Scientist: The binder covers a surface of helices, strands and loops on an archaeal DUF91 domain-containing protein.

The target is MPFNLLLANHLHHGTSFNESGVSVSIKPGRDETFLFFHLDSDENRQQFNQYLGIANTGEPICDLLIYYFKHTHNEPEKAICLVELKGRDVSHGVKQLLNTYNIFNTKLAGARLFQNVKWGAVIINHSKSPTPKNTKRLLTPLGDKGLKCGIMRKGLETFIRSLK

The starting minibinder is MKLSPESKRNYRKLLDRAEEALKKGDLASAHALLGGILMALEEDAEDEEEFKKIKNKIIEELEAFKKSKFASIDSYLRKVVDGNE

In silico complex, binder last:
């Protein structure tokens, strides 16, 4: 299944995304690209299920997939960051991120686009208070899958750039 | 490059979106669309050498992307998509 189909039908316009008053915005550098895919919209959810050959249905998925790559004359530096906005319920957000990772990793593992990619998973929380230690431990299942993880209010682009 | 009719339509749609974004002054969206096209062409290329030819042709203009570079990149990519390159 070609990536040109995913881009043509599901690419979010621009590098800013807002969901229910929670927002992320990234300003790309000269030699890099951030592609935003809004996964959990009513329109996109049904089409993604068909596209990935998933039987259906209320499986939790995260809000946003950001595909990052840096243009070089050598091998491209590639990263995928799964993002959940409104991460007040961290345990639920982790389930969404895990399920999304498993779907993409299982269904698209053979595609060249997904080869040699570093994975990250982020919960965006607009709270100014530091994340409690017990809450950070809820991220462990993502780390066990090999994803670099974080809960943050700001700095998403720095986190994504560090995945390489 | 050999592409299915559906894939050619998808690439043309993306190039049209990049042009529209640029006309609205949205350089960042146009740049992201061109970058995405390059990534998709990596997957669609017959082999690594075909993709490297395409990348090497446009990578410096894409890296230093300005409004003035769009026409050059756009013209080349349409030729690649149509099988004329």
């Amino acid at each position: 299944m070609p990536f040109n189909l995913l881009l043509a039908n599901h690419l979010h316009h621009g590098t800013s995304f807002n969901e229910s008053g929670v927002s992320v915005s990234i300003k790309p550098g000269r030699d890099e690209t951030f592609l935003f895919f809004h996964l959990d919209s009513d329109e996109n959810r049904q089409q993604f299920n068909q596209y990935l050959g998933i039987a259906n249905t209320g499986e939790p998925i995260c809000d946003l997939l950001i595909y990052y790559f840096k243009h070089t004359h050598n091998e491209p530096e590639k990263a995928i960051c799964l993002v959940e906005l409104k991460g007040r319920d961290v345990s639920h957000g982790v389930k969404q991120l895990l399920n999304t990772y498993n779907i993409f990793n299982t269904k698209l593992a053979g595609a060249r686009l997904f080869q040699n990619v570093k994975w990250g998973a982020v919960i965006i929380n607009h709270s100014k208070s530091p994340t409690p230690k017990n809450t950070k431990r809820l991220l462990t299942p993502l780390g066990d899958k090999g994803l670099k993880c974080g809960i943050m209010r700001k700095g998403l682009e720095t986190f994504i750039r560090s995945l390489k | 490059m050999k592409l299915s009719p559906e894939s050619k339509r998808n690439y043309r749609k993306l190039l049209d979106r990049a042009e529209e974004a640029l006309k609205k002054g949205d350089l960042a969206s146009a740049h992201a669309l061109l970058g995405g096209i390059l990534m998709a062409l990596e997957e669609d290329a017959e082999d690594e050498e075909e993709f490297k030819k395409i990348k090497n042709k446009i990578i410096e203009e894409l890296e230093a992307f300005k409004k003035s570079k769009f026409a050059s990149i756009d013209s080349y990519l349409r030729k690649v998509v149509d099988g004329n390159e």

Colleague: All structures and binding effects here are modeled estimates, untested by experiment.

Scientist: The opening round is A40L. Ala40, in binder helix 2, sits against target Phe3 and Asn4. How does binding compare with the start?

Colleague: It is predicted to be far worse, with no reliable placement of the binder. Leucine probably overfills a space that suits a methyl group.

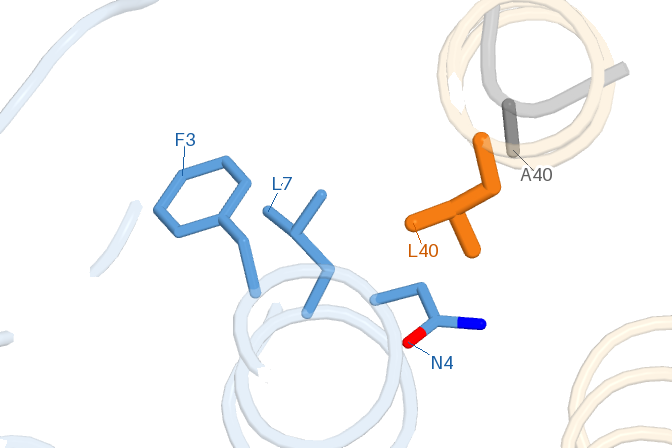
A40L near target Phe3, Asn4 and Leu7, with the old side chain gray, the new one orange and target residues blue. Each close-up shows one of several predicted models, with close polar atoms joined by dashes; the discussion ignores those that don't recur across predictions.

Scientist: In the same helix, Glu43 hydrogen-bonds to the backbone of target Phe3. Does E43Y affect binding?

Colleague: It seems to: predicted binding weakens sharply. Tyrosine rests against target Pro2, Ala111 and Leu113, but that apparently cannot replace the lost hydrogen bond.

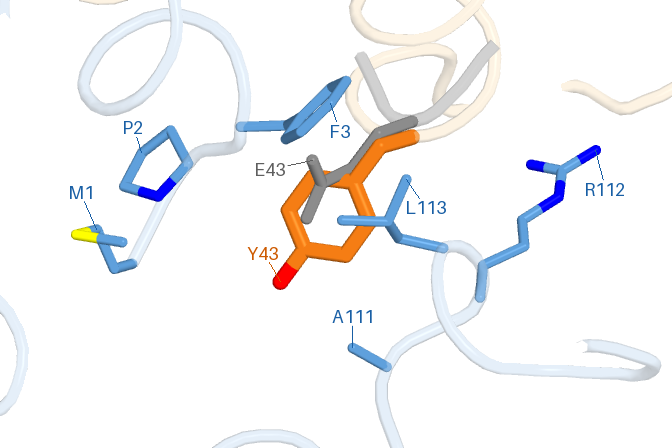
E43Y with target Pro2, Phe3, Ala111 and Leu113.

Scientist: K13W comes with E42L. Lys13, in helix 1, touches target Ala8 and bonds to its backbone, while Glu42 makes a backbone hydrogen bond with target Arg112. Is binding preserved, improved or reduced?

Colleague: Greatly reduced in the prediction, which gives no dependable complex. Both mutations replace charged side chains with hydrophobic ones, and either could be responsible.

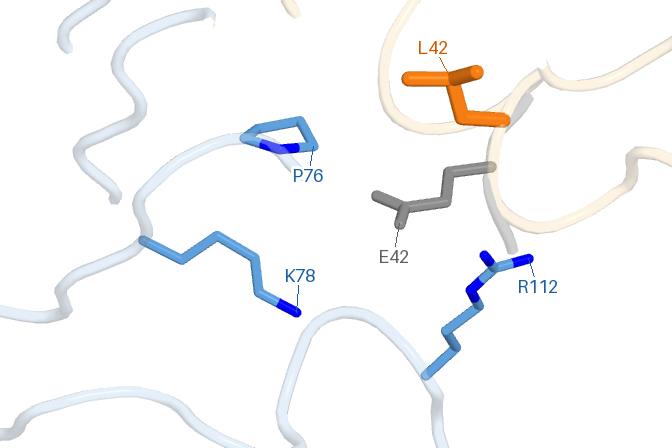
E42L with target Pro76, Lys78 and Arg112.

Scientist: Lys55, in helix 3, lies against target His73 and bonds to the backbone of Thr72 and Asn74. Does K55V bind more tightly or loosely?

Colleague: Much more loosely, the model suggests. Valine only grazes target His71, and binder Glu43 loses its hydrogen bond too. A β-branched side chain may sit poorly in this helix.

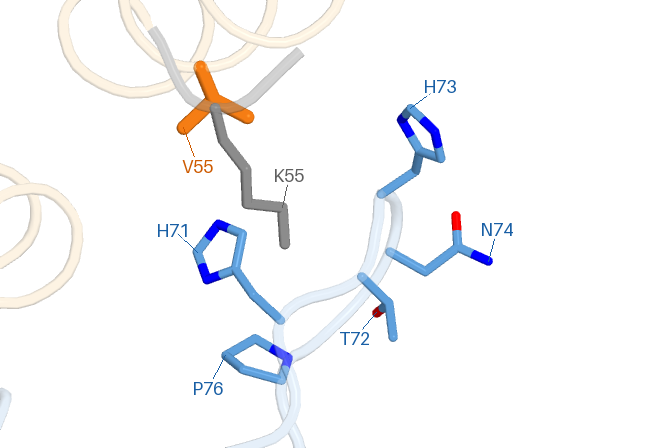
K55V beside the target loop from His71 to Pro76.

Scientist: E43Q revisits the glutamate bonded to target Phe3. How does it compare?

Colleague: Predicted binding is comparable, so the start remains the current lead. Glutamine keeps that bond, and binder His31 gains one to the backbone of target Arg30. Hydrogen bonding seems to matter more than charge at position 43.

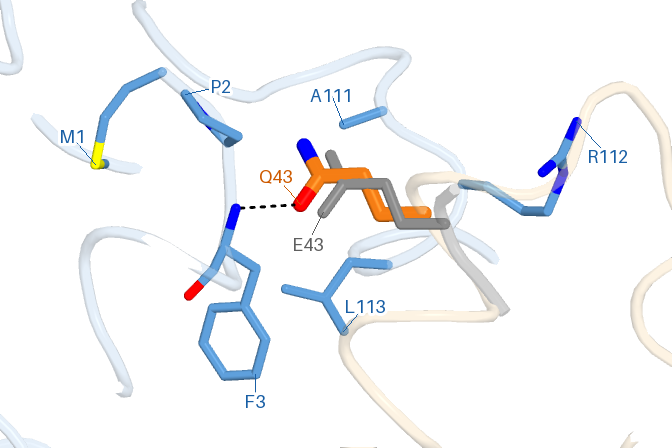
E43Q with target Pro2, Phe3, Arg112 and Leu113.

Scientist: Leu62, in helix 3, hardly reaches target His71. Does L62M make a difference?

Colleague: Predicted binding improves, making this the current lead. Methionine settles against His71, probably helped by its longer, flexible chain. Binder His31 again bonds to target Arg30, and binder Glu48 is no longer close to the like-charged target Glu75.

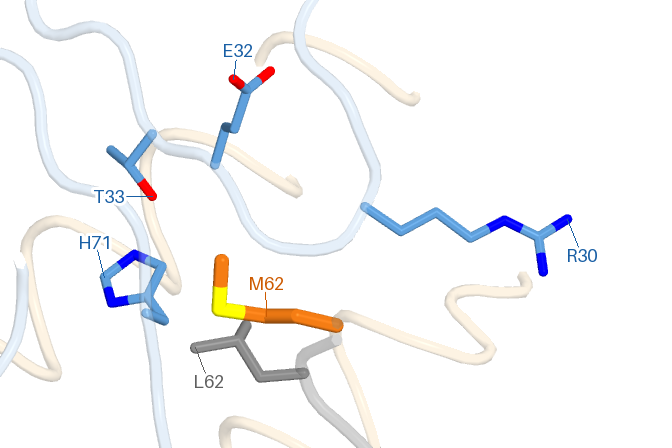
L62M with target Arg30, Glu32, Thr33 and His71.

Scientist: Asp26, in a binder loop, hydrogen-bonds to target His13. Does D26L preserve, improve or reduce binding?

Colleague: It reduces predicted binding. Leucine finds no lasting contact, and binder Ser29 also lets go of His13. Binder Arg17 bonds to that histidine instead, apparently without making up the loss.

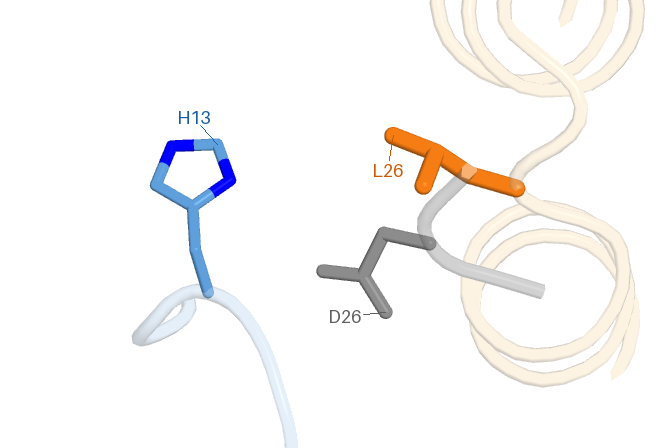
D26L with target His13.

Scientist: Asp44, in helix 2, hydrogen-bonds to target Asn4. Is D44R tighter or looser than the current lead?

Colleague: Far looser by prediction, and the binder's position becomes uncertain. A long, positive side chain probably cannot stand in for a short hydrogen-bond acceptor here.

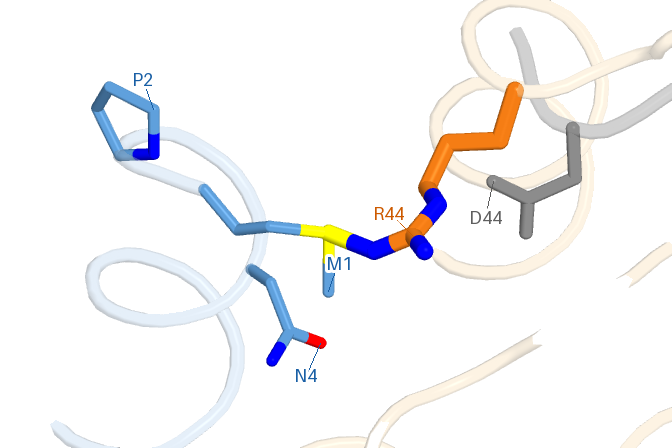
D44R with target Met1, Pro2 and Asn4.

Scientist: A32L is paired with E63I. Ala32, in helix 2, brushes target Thr33, Phe34 and Leu35, and Glu63, in helix 3, brushes target Arg30. How does the pair compare?

Colleague: It is predicted to bind better and becomes the current lead. Leu32 meets target Gly14 and Leu35, while Ile63 lies along target His71, Thr72 and His73. Binder Met39 gains packing too, and Arg17 replaces Lys13 in bonding to target Ala8. Filling loose spots with hydrophobic groups plausibly helps, though neither mutation can be credited alone.

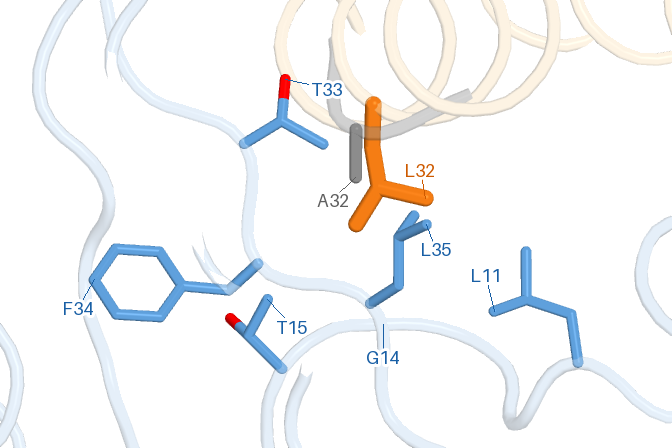
A32L with target Gly14, Thr33, Phe34 and Leu35.

Scientist: Asn56, in helix 3, only skims target His73. Does N56D affect binding?

Colleague: Not appreciably, in the model. Aspartate makes no persistent contact, and there was probably little to lose.

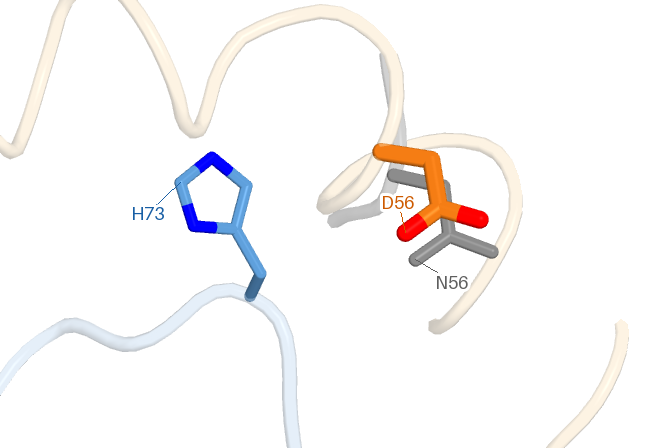
N56D with target His73.

Scientist: Lys55 still bonds to the backbone of target Thr72 and Asn74. Does binding hold, rise or fall with K55S?

Colleague: It is predicted to hold, although serine has no stable target contact. Those bonds therefore look dispensable in this lead. Valine's penalty may reflect its shape or the earlier design it entered; the contacts don't settle which.

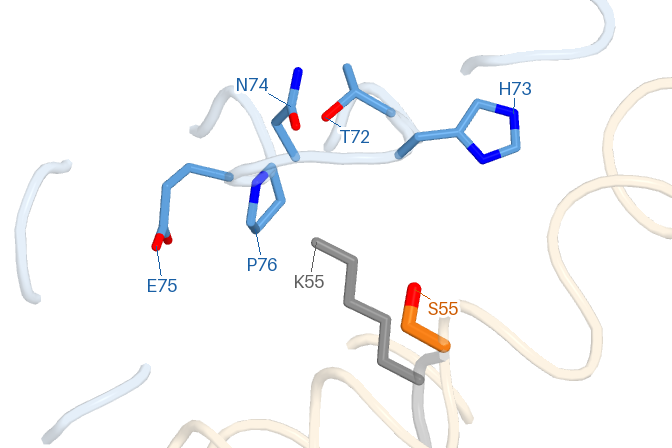
K55S beside the target loop from Thr72 to Pro76.

Scientist: Leu14, in helix 1, nestles against target Leu7 and Ala8. Does L14M tighten or loosen binding?

Colleague: Neither, by this estimate. Methionine covers the same residues, so either hydrophobic chain seems to serve.

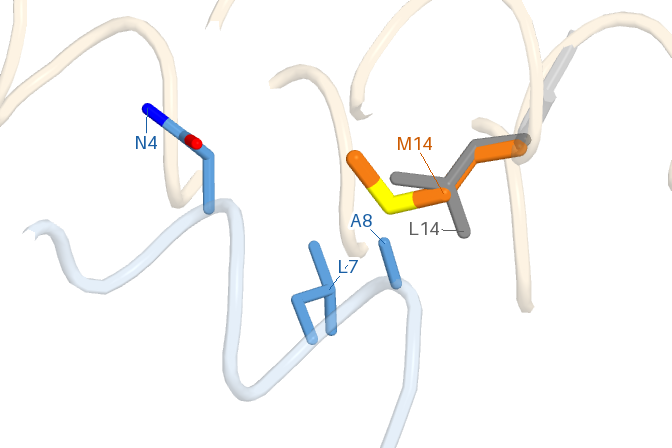
L14M with target Asn4, Leu7 and Ala8.

Scientist: Met39, in helix 2, presses on target Leu35, Tyr67 and Phe69. How does M39I compare with the current lead?

Colleague: Modeled binding is similar. Isoleucine touches the same hydrophobic and aromatic residues, apparently adding nothing.

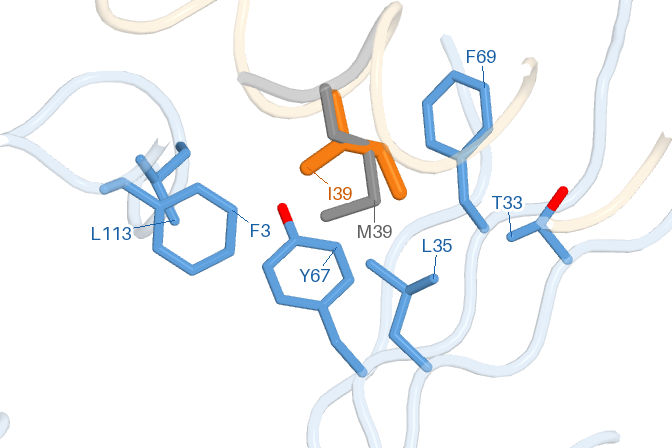
M39I with target Leu35, Tyr67, Phe69 and their neighbors.

Scientist: S7D comes with E60P. Ser7, in helix 1, hydrogen-bonds to target Asn4, and Glu60, in helix 3, bonds to and leans on target His73. Do they alter binding?

Colleague: Predicted binding weakens. Asp7 keeps the bond and adds packing on Asn4. Pro60 still touches His73 but loses the bond, and binder Ile63 slips off target His71. Proline may distort the helix, but the two mutations' effects can't be separated.

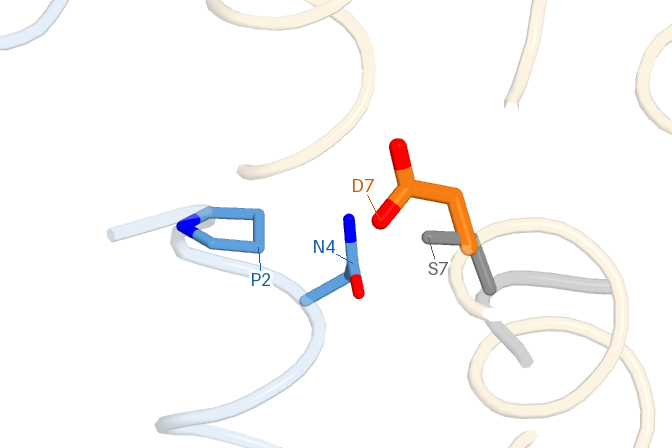
S7D with target Pro2 and Asn4.

Scientist: N56S returns to the asparagine at the fringe of target His73. Is binding preserved, improved or reduced?

Colleague: Preserved, the model suggests. Like aspartate, serine has no regular partner, so this position seems peripheral.

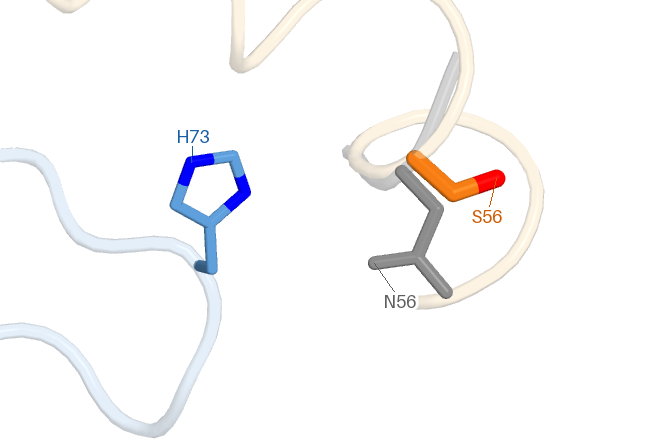
N56S with target His73.

Scientist: M39L changes the methionine resting on target Leu35, Tyr67 and Phe69. Is it tighter or looser?

Colleague: Tighter by prediction, and it becomes the current lead. Leucine keeps Tyr67 and Phe69, gives up Leu35 and reaches target Phe3 and Leu113. Branching farther from the backbone than isoleucine may fit this patch better, even though binder Glu42 now lies near the like-charged target Glu75.

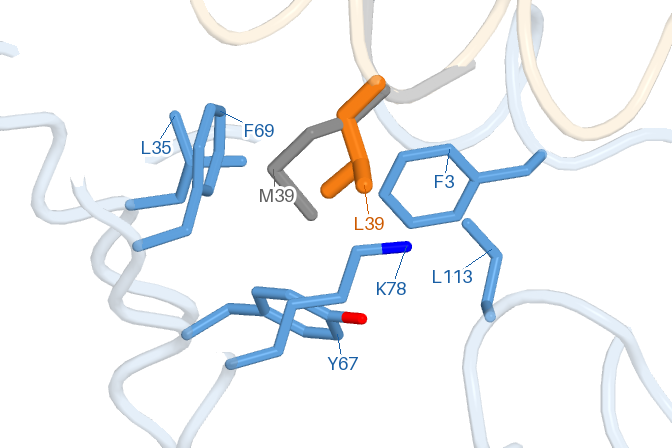
M39L with target Phe3, Leu35, Tyr67, Phe69 and Leu113.

Scientist: Which design comes out best overall?

Colleague: The one carrying A32L, M39L, L62M and E63I. It is predicted to bind far better than the start, with a confidently modeled interface.

Its sequence is MKLSPESKRNYRKLLDRAEEALKKGDLASAHLLLGGILLALEEDAEDEEEFKKIKNKIIEEMIAFKKSKFASIDSYLRKVVDGNE

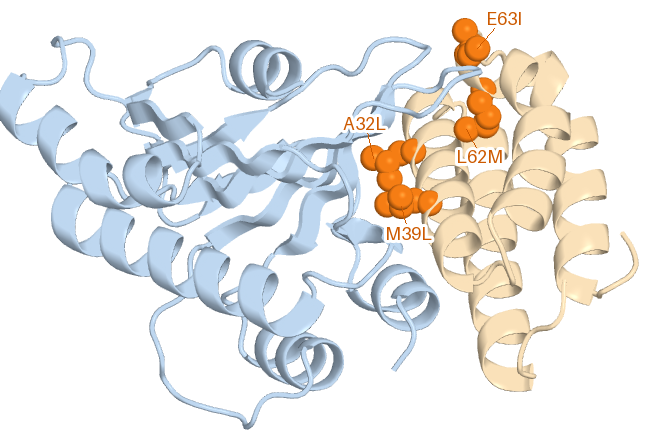
The final complex, with the target pale blue, the binder pale orange and side chains that differ from the start as orange spheres.

Scientist: What does this target want from a binder?

Colleague: The predictions favor a close, polar fit at the target's N-terminal helix. Binder Ser7, Asn10 and Asp44 hydrogen-bond to target Asn4, position 40 stays small, and glutamate or glutamine at 43 bonds to the backbone of target Phe3. Elsewhere, binder Asp26 seems worth keeping for target His13.

They also favor hydrophobic packing: leucine or methionine at binder position 14 against target Leu7 and Ala8, leucine at 39 against the target's aromatic patch, and methionine at 62 against target His71. Leu32 and Ile63 are supported as a pair. Position 56 accepts small polar residues, and 55 tolerates serine.

They argue against bulk at 40, tyrosine at 43, arginine at 44, leucine at 26 and valine at 55, and against the combinations K13W with E42L and S7D with E60P.